A lone tyrosine sat among the leucines, isoleucines and scattered charged side chains of a largely helical site on the target, a histidine kinase from Mizugakiibacter sediminis. The sequence used may represent just one domain of the protein.

Target sequence: MRVGELCNREVVFVRSDETARAAAEVMREFHVGDVVVVVERNGRNMPAGVVTDRDLAIEVVAKGVDPDAITAGDMITQRVVCAELEESYADVLDRMRRAGVRRMPVVDVHGALVGILALDDVLRFVSQQLAEIAQLITVQPQREAMVRA

The starting binder, a 72-residue minibinder: EKELSEEDEKNFFRIFIIFLKRLKGSFHGKKFSEKDFKIAELFSKNFPNEEIRKKVAEILEMMEEVFKIISQ

Backbone model:
């Protein structure tokens, strides 16, 4: 199973030069707790980091900083850790564990942002696989029970 | 290979439902047991249908990796 089959292709992002307020507004609008921060390069959005609602609480609210005075890029504290579309999901989950993150931007062969992979996406996939197995099992028993009746 | 009995199919289904519920509960702070993984692993290896066995093995691997992440 490859990352491209698991990830969410509707990724929420902001440009690195947008304000912390803009990042918070995007989080509110799309009902997400984090956004990918990108820089444009050759017409492509390249991941530079991830900013969370916790980052905003700590770096803006707790410090009393004007949210229009700092950018999403200013709030990035760690190198972004990304997954590639063609990677195995096992390698990416191991990387999540080692990096201490529960989600990763997903990039194509050019490093451009194409999606996001989170633990919720893995659980959604497990649920889908369980539903497929349940159909294989449930259809056969139901059909046999009806024949006997 | 032997066809699945109705009871074997129900037990397989129950095991996966239990693991899914326990994994989801771990997101809310409930304890998750390695013993439950060992039981499911043993059951899945003895499942006669090869296609289902492969799907089960992949699901268990994914759930174990998620468990390692949330247990940090």
């Amino acid at each position: 199973m490859r990352v491209g089959e698991l990830c969410n292709r509707e990724v929420v992002f902001v440009r690195s030069d947008e304000t912390a307020r803009a990042a918070a507004e995007v989080m509110r609008e799309f009902h997400v707790g984090d956004v990918v921060v990108v820089v444009e390069r050759n017409g492509r959005n390249m991941p530079a980091g991830v900013v969370t609602d916790r980052d905003l609480a700590i770096e803006v609210v707790a410090k009393g900083v004007d949210p229009d005075a700092i950018t999403a890029g200013d709030m990035i504290t760690q190198r972004v850790v990304c997954a590639e579309l063609e990677e195995s999901y096992a390698d990416v989950l191991d990387r999540m564990r080692r990096a201490g993150v529960r989600r990763m931007p997903v990039v194509d062969v050019h490093g451009a942002l194409v999606g996001i992979l989170a633990l919720d996406d893995v659980l959604r996939f497990v649920s889908q696989q369980l539903a497929e197995i349940a159909q294989l099992i449930t259809v056969q028993p139901q059909r046999e029970a009806m024949v006997r009746a | 290979e032997k066809e699945l009995s109705e009871e074997d199919e129900k037990n397989f289904f129950r095991i996966f439902i239990i693991f899914l519920k326990r994994l989801k509960g771990s997101f809310h702070g409930k304890k998750f047991s390695e013993k439950d993984f060992k039981i499911a692993e043993l059951f899945s290896k003895n499942f006669p249908n090869e296609e289902i066995r492969k799907k089960v093995a992949e699901i268990l691997e994914m759930m174990e990796e998620v468990f390692k992440i949330i247990s940090q």

Every structure and every verdict on binding here came from computation, with no experimental measurement behind it. Each mutant was made from the working design, meaning the best one so far, and compared with it. At first that was the starting binder, which could not be placed reliably on the target.

Proline in place of Lys55 and asparagine in place of Lys68, both in the binder's third helix, were predicted to weaken binding. Neither parent nor mutant had a trustworthy pose, so contacts could not explain this, although proline generally disrupts a helix.

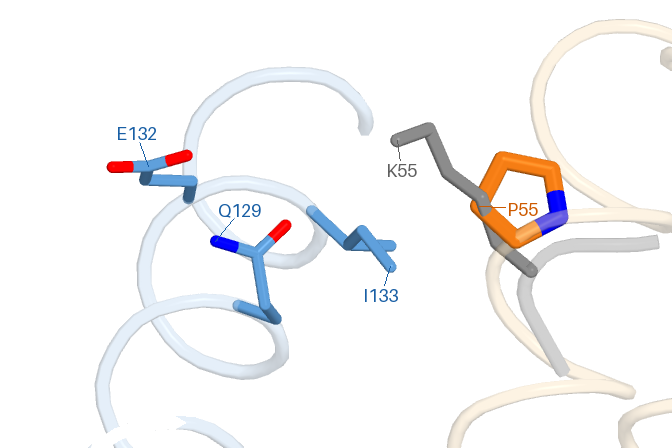
Proline in place of binder Lys55, with the old side chain gray, the new one orange, and target Gln129, Glu132 and Ile133 blue. These views use one predicted model apiece and draw its polar contacts as dashes; the text goes by what most predictions agree on, which may be fewer bonds.

With methionine in place of both Phe27 in the first helix and Glu65 in the third, predicted affinity was higher. The binder now had a defined pose, with Met27 against target Leu123 and Met65 against target Ala90, Leu93 and Asp94. Flexible nonpolar side chains plausibly suited these mostly hydrophobic surfaces, though neither substitution could be credited alone. Both were carried forward.

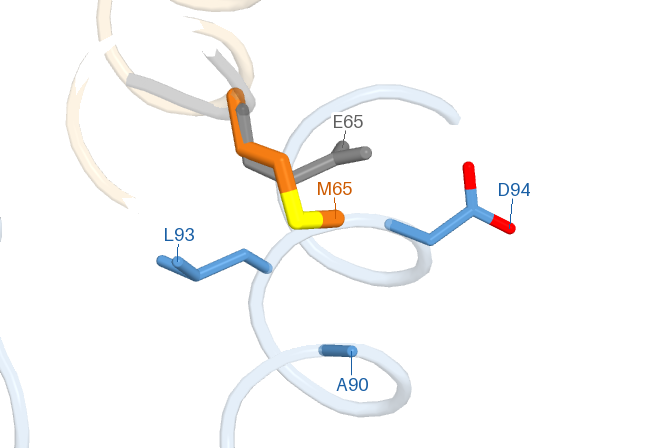
Methionine in place of binder Glu65, beside target Ala90, Leu93 and Asp94.

Aspartate in place of Glu51 in the third helix, with tryptophan in place of the C-terminal Gln72, was predicted to be damaging. Glu51 had rested on target Leu136, while Gln72 had lain against target Arg97 and hydrogen-bonded to its backbone. The mutant had no reliable placement. A bulky indole may have been unable to reproduce that bond, or the shorter acid may have fallen out of reach.

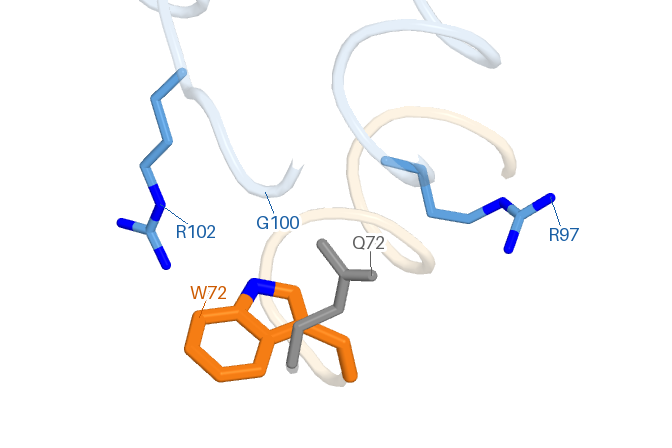
Tryptophan in place of binder Gln72, near target Arg97, Gly100 and Arg102.

Isoleucine in place of Phe16 and tryptophan in place of Ile69 lowered predicted affinity. Phe16, in the first helix, had touched target Leu130, and Ile69, in the third, had nestled among target Leu93, Met96, Arg97 and Leu119. The pose became uncertain, perhaps because tryptophan overfilled that space or isoleucine lacked the phenyl ring's reach.

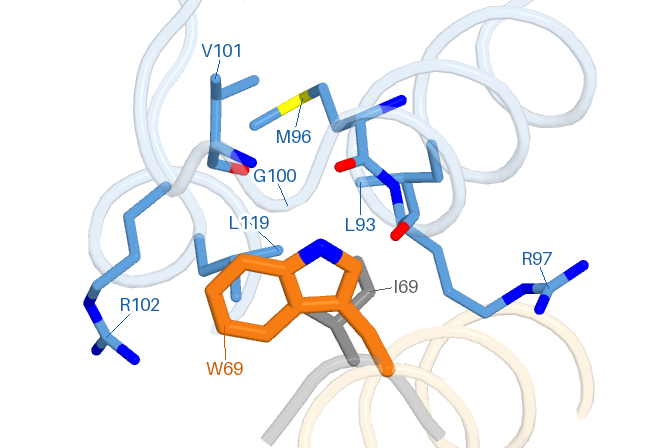
Tryptophan in place of binder Ile69, with target residues including Leu93, Met96, Arg97 and Leu119.

Binding was expected to weaken with valine in place of Glu9 and phenylalanine in place of Ile59. Glu9, in the first helix, had only grazed target Ile137, whereas Ile59, in the third, had sat against target Val126, Gln129 and Leu130. No dependable pose remained, and crowding by the new ring seemed the likelier cause.

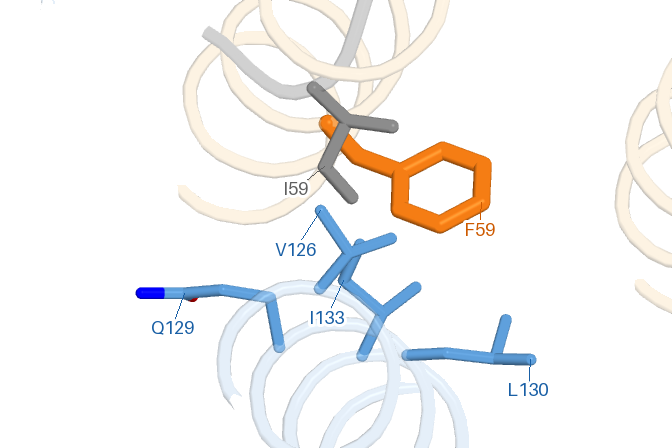
Phenylalanine in place of binder Ile59, near target Val126, Gln129, Leu130 and Ile133.

Leucine in place of Phe13 in the first helix, together with arginine in place of Lys55, was predicted to be advantageous. Phe13 had covered target Ile133, Ala134 and Ile137, of which leucine retained only Ile137. Arginine preserved lysine's hydrogen bond to target Gln129, salt bridge with Glu132 and contact with Ile133, but left Leu136.

The pose also shifted. Binder Ile17 reached target Ile133, and binder Lys24 met target Val126 and hydrogen-bonded to Ser127, while binder Phe16, Ile52 and Glu58 parted from target Leu130, Leu136 and Tyr89, respectively. The benefit may have come from this overall reseating. Both substitutions entered the working design.

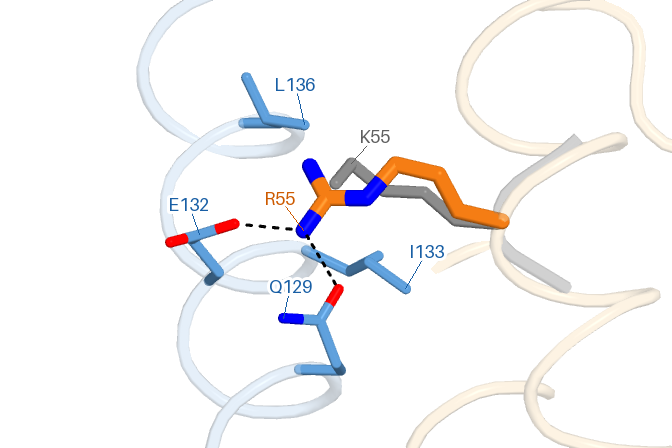
Arginine in place of binder Lys55, beside target Gln129, Glu132, Ile133 and Leu136.

Isoleucine in place of Lys10 and alanine in place of Ser26, both in the first helix, were predicted to strengthen binding greatly. Lysine had touched target Pro141, whereas isoleucine lay on target Ile137 and Thr138. Nearby, binder Glu9 gained target Ile137, and binder Leu13 gained target Ile133 and Ala134, although binder Ile17, Leu20 and Lys24 lost target Ile133, Leu130 and Val126, respectively.

Position 26 made no lasting contact in either form. Better nonpolar packing at position 10 was a reasonable explanation, but alanine may also have stabilized the helix. Both were kept.

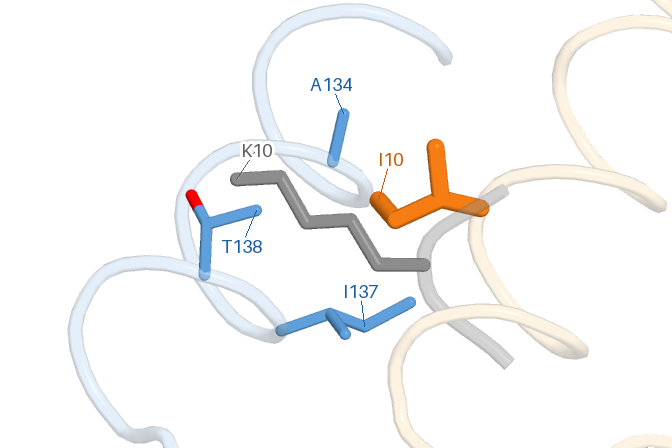
Isoleucine in place of binder Lys10, with the old binder overlaid on the new pose, near target Ala134, Ile137 and Thr138.

With phenylalanine in place of Leu20 in the first helix and valine in place of Ile70 in the third, predicted affinity was far lower. The ring kept leucine's contacts with target Leu123, Val126 and Ser127 and added Leu130, but binder Leu23 came away from target Leu123. Valine, like isoleucine, touched target Arg102. The larger ring may have propped the first helix off the surface.

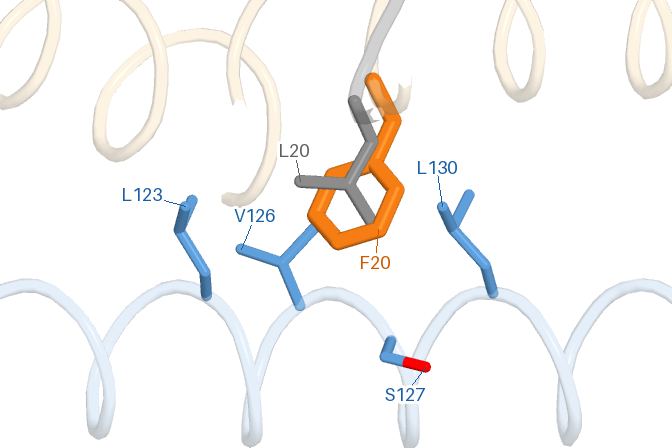
Phenylalanine in place of binder Leu20, beside target Leu123, Val126, Ser127 and Leu130.

Aspartate in place of Glu61 in the third helix, again with valine in place of Ile70, was predicted to weaken binding. The shorter acid still touched and hydrogen-bonded to target Tyr89, and valine still met target Arg102. These unchanged partners left the result unexplained.

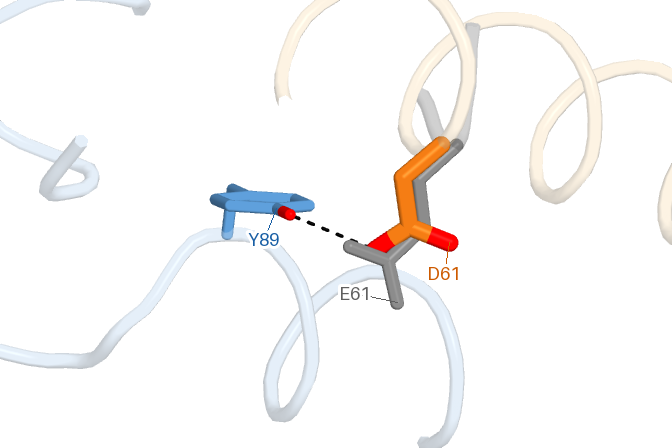
Aspartate in place of binder Glu61, next to target Tyr89.

Pairing phenylalanine in place of Leu20 with glycine in place of the loop residue Lys30 reduced predicted affinity. Position 30 had no persistent target contact either way. The ring again added target Leu130, and binder Ile52 gained target Leu136, but binder Leu23 and Lys24 lost target Leu123, and binder Ile10 lost target Ile137. Extra bulk seemed to cost the first helix its fit elsewhere.

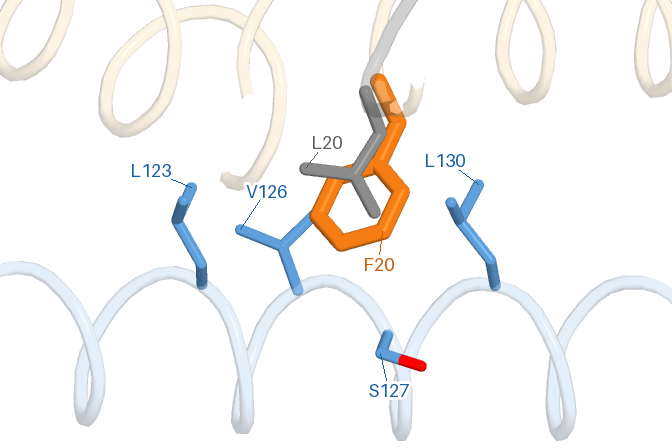
Phenylalanine in place of binder Leu20, with target Leu123, Val126, Ser127 and Leu130.

Glutamate in place of Met65 and valine in place of Ile69 were predicted to be tolerated, with binding about unchanged. Glutamate exchanged target Ala90, Leu93 and Asp94 for Tyr89, while valine kept target Leu93, Arg97 and Leu119 but not Met96. Binder Glu58 lost target Met1, and binder Glu61 lost its hold on target Tyr89. Met65 therefore appeared dispensable in this combination, but the working design stayed as it was.

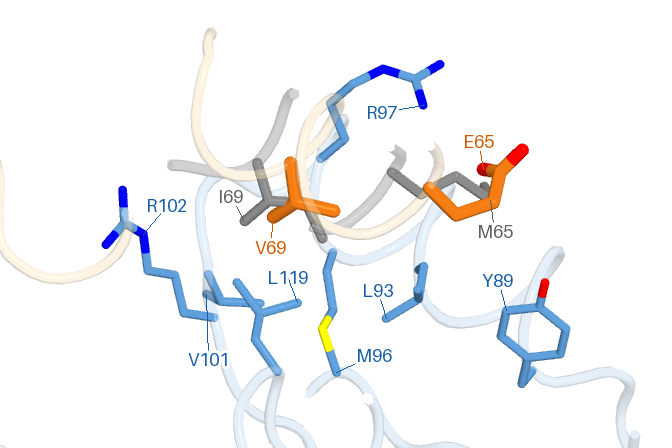
Valine in place of binder Ile69 and glutamate in place of Met65, near target Tyr89, Leu93, Met96, Arg97 and Leu119.

Methionine in place of Leu23 in the first helix, with serine in place of the loop residue Pro48, was predicted to be very damaging. Position 23 still touched target Leu123, and position 48 had no steady partner before or after. The contacts offered no explanation, though losing proline might have loosened the loop.

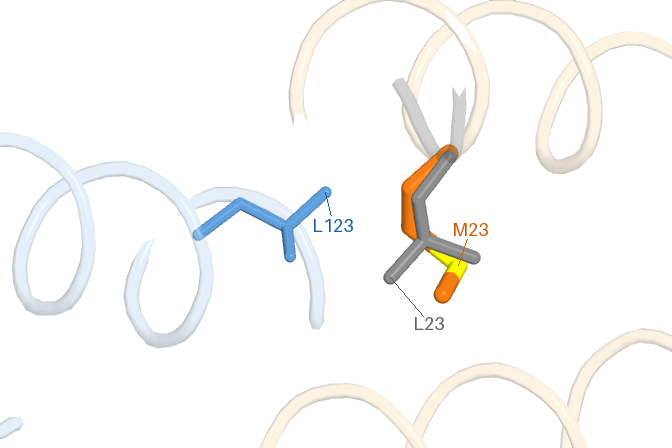
Methionine in place of binder Leu23, beside target Leu123.

A mutant combining phenylalanine in place of Leu20 with glutamate in place of Met65 had lower predicted affinity. The ring added target Leu130, and glutamate retained only target Leu93. Binder Ile52 gained target Leu136, while binder Leu23, Glu58 and Glu61 lost packing against target Leu123, Met1 and Tyr89, respectively. The recurring loss at Leu23 cast suspicion on Phe20, although that substitution was never made alone.

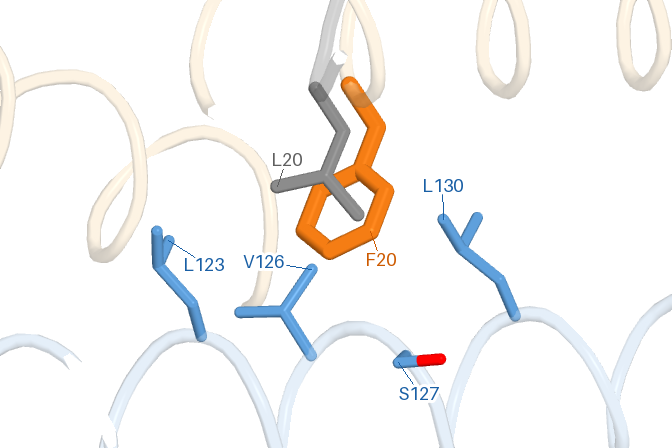
Phenylalanine in place of binder Leu20, near target Leu123, Val126, Ser127 and Leu130.

Leucine in place of Asn49 in a loop and phenylalanine in place of Met63 in the third helix sharply lowered predicted affinity. Asn49 had made no stable target contact, Met63 had leaned on target Val126, and the mutant could not be positioned with confidence. A rigid ring may have fitted poorly where methionine could bend, or the loop may have needed its asparagine.

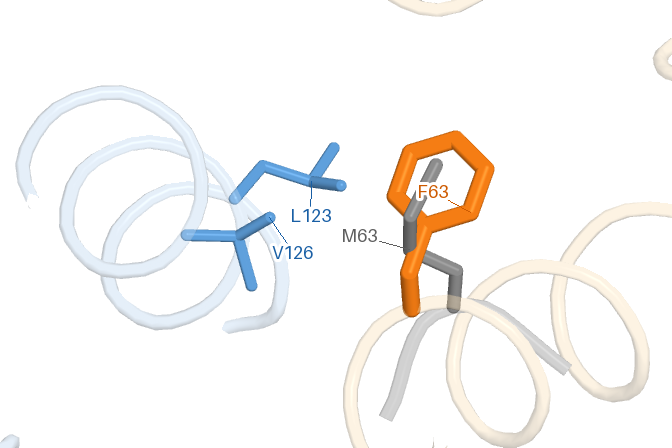
Phenylalanine in place of binder Met63, beside target Leu123 and Val126.

Threonine in place of Ile10 and phenylalanine in place of Leu13 were predicted to weaken binding severely. Threonine gave up target Ile137 and Thr138 and merely brushed Arg143. Phenylalanine met target Leu130, Ile133 and Ile137, where leucine had met Ile133 and Ala134. Together with the earlier gains, this suggested that the patch preferred aliphatic side chains.

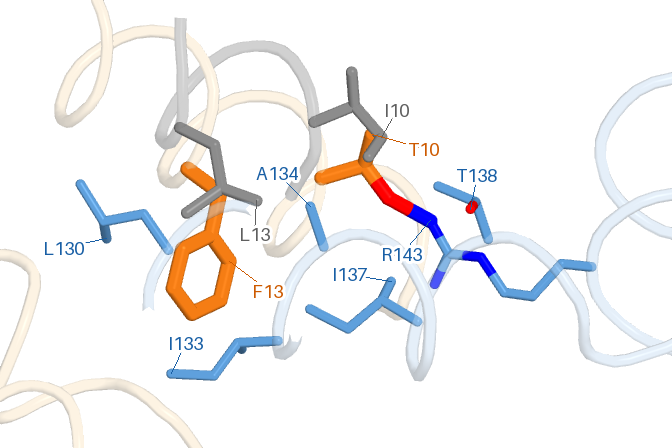
Phenylalanine in place of binder Leu13 and threonine in place of Ile10, near target Leu130, Ile133, Ala134, Ile137, Thr138 and Arg143.

With histidine in place of Arg55 and methionine in place of Glu58, both in the third helix, predicted affinity fell steeply. Histidine kept target Ile133 and hydrogen-bonded to Gln129, but the salt bridge with target Glu132 disappeared. Position 58 moved from target Met1 to Phe125 and Gln129. Losing the charge pair was a plausible cause, since histidine is shorter and mostly neutral.

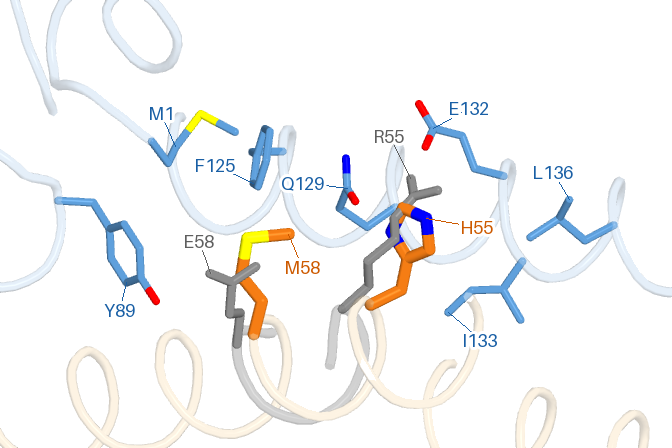
Histidine in place of binder Arg55 and methionine in place of Glu58, near target Met1, Phe125, Gln129, Glu132 and Ile133.

Arginine in place of Ile52 and glycine in place of Glu61, also in the third helix, were predicted to be damaging. Arginine kept target Ile133 and Ile137, but brought a charge to that nonpolar surface. Glycine abandoned the packing and hydrogen bond with target Tyr89, and binder Glu58 lost target Met1. Either substitution could have been responsible, and glycine may also have softened the helix.

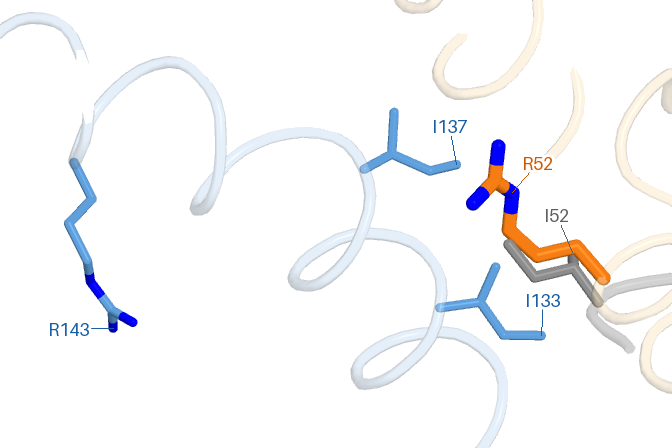
Arginine in place of binder Ile52, beside target Ile133, Ile137 and Arg143.

The best design overall carried Ile10, Leu13, Ala26, Met27, Arg55 and Met65. It had a confidently modelled interface and far higher predicted affinity than the starting binder.

Its sequence: EKELSEEDEINFLRIFIIFLKRLKGAMHGKKFSEKDFKIAELFSKNFPNEEIRKRVAEILEMMEMVFKIISQ

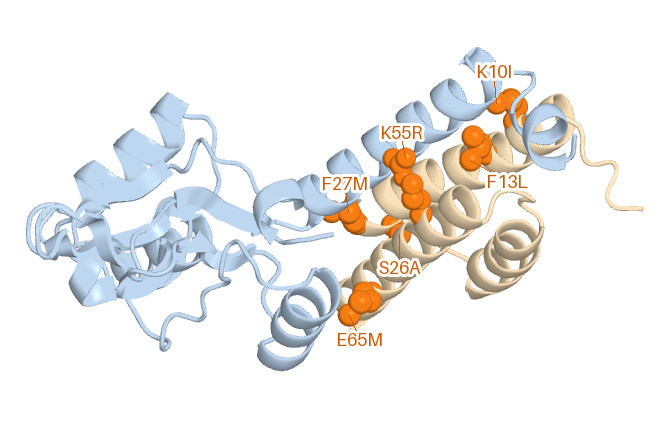
The whole final complex, with the target pale blue, the binder pale orange and side chains that differ from the start as orange spheres.

The predictions favored two binder helices presenting a mostly aliphatic face. On the first, that meant Ile10 and Leu13 against target Ile133, Ala134, Ile137 and Thr138, and Leu20, Leu23 and Met27 around target Leu123, with the backbone of Met27 hydrogen-bonded to target Arg102. On the third, nonpolar Ile52, Ile59, Met62, Met63, Val66 and Ile69 followed the target's hydrophobic surface from Ile137 past Val126 and Leu119 to Leu93. Methionine suited binder position 65, though glutamate was tolerated there alongside Val69. The favored polar partners were a long positive side chain at 55 for target Glu132, glutamate at 61 for target Tyr89, and glutamine at 72 for the backbone of target Arg97.

Because substitutions came in pairs, the warnings about single positions remained inferences. The predictions argued against aromatic bulk at binder positions 13, 20, 59, 63, 69 and 72, polar or charged side chains at 10 and 52, shortening Ile70, removing the charge at 55, altering the loop at 48 and 49, and putting proline or glycine in the third helix.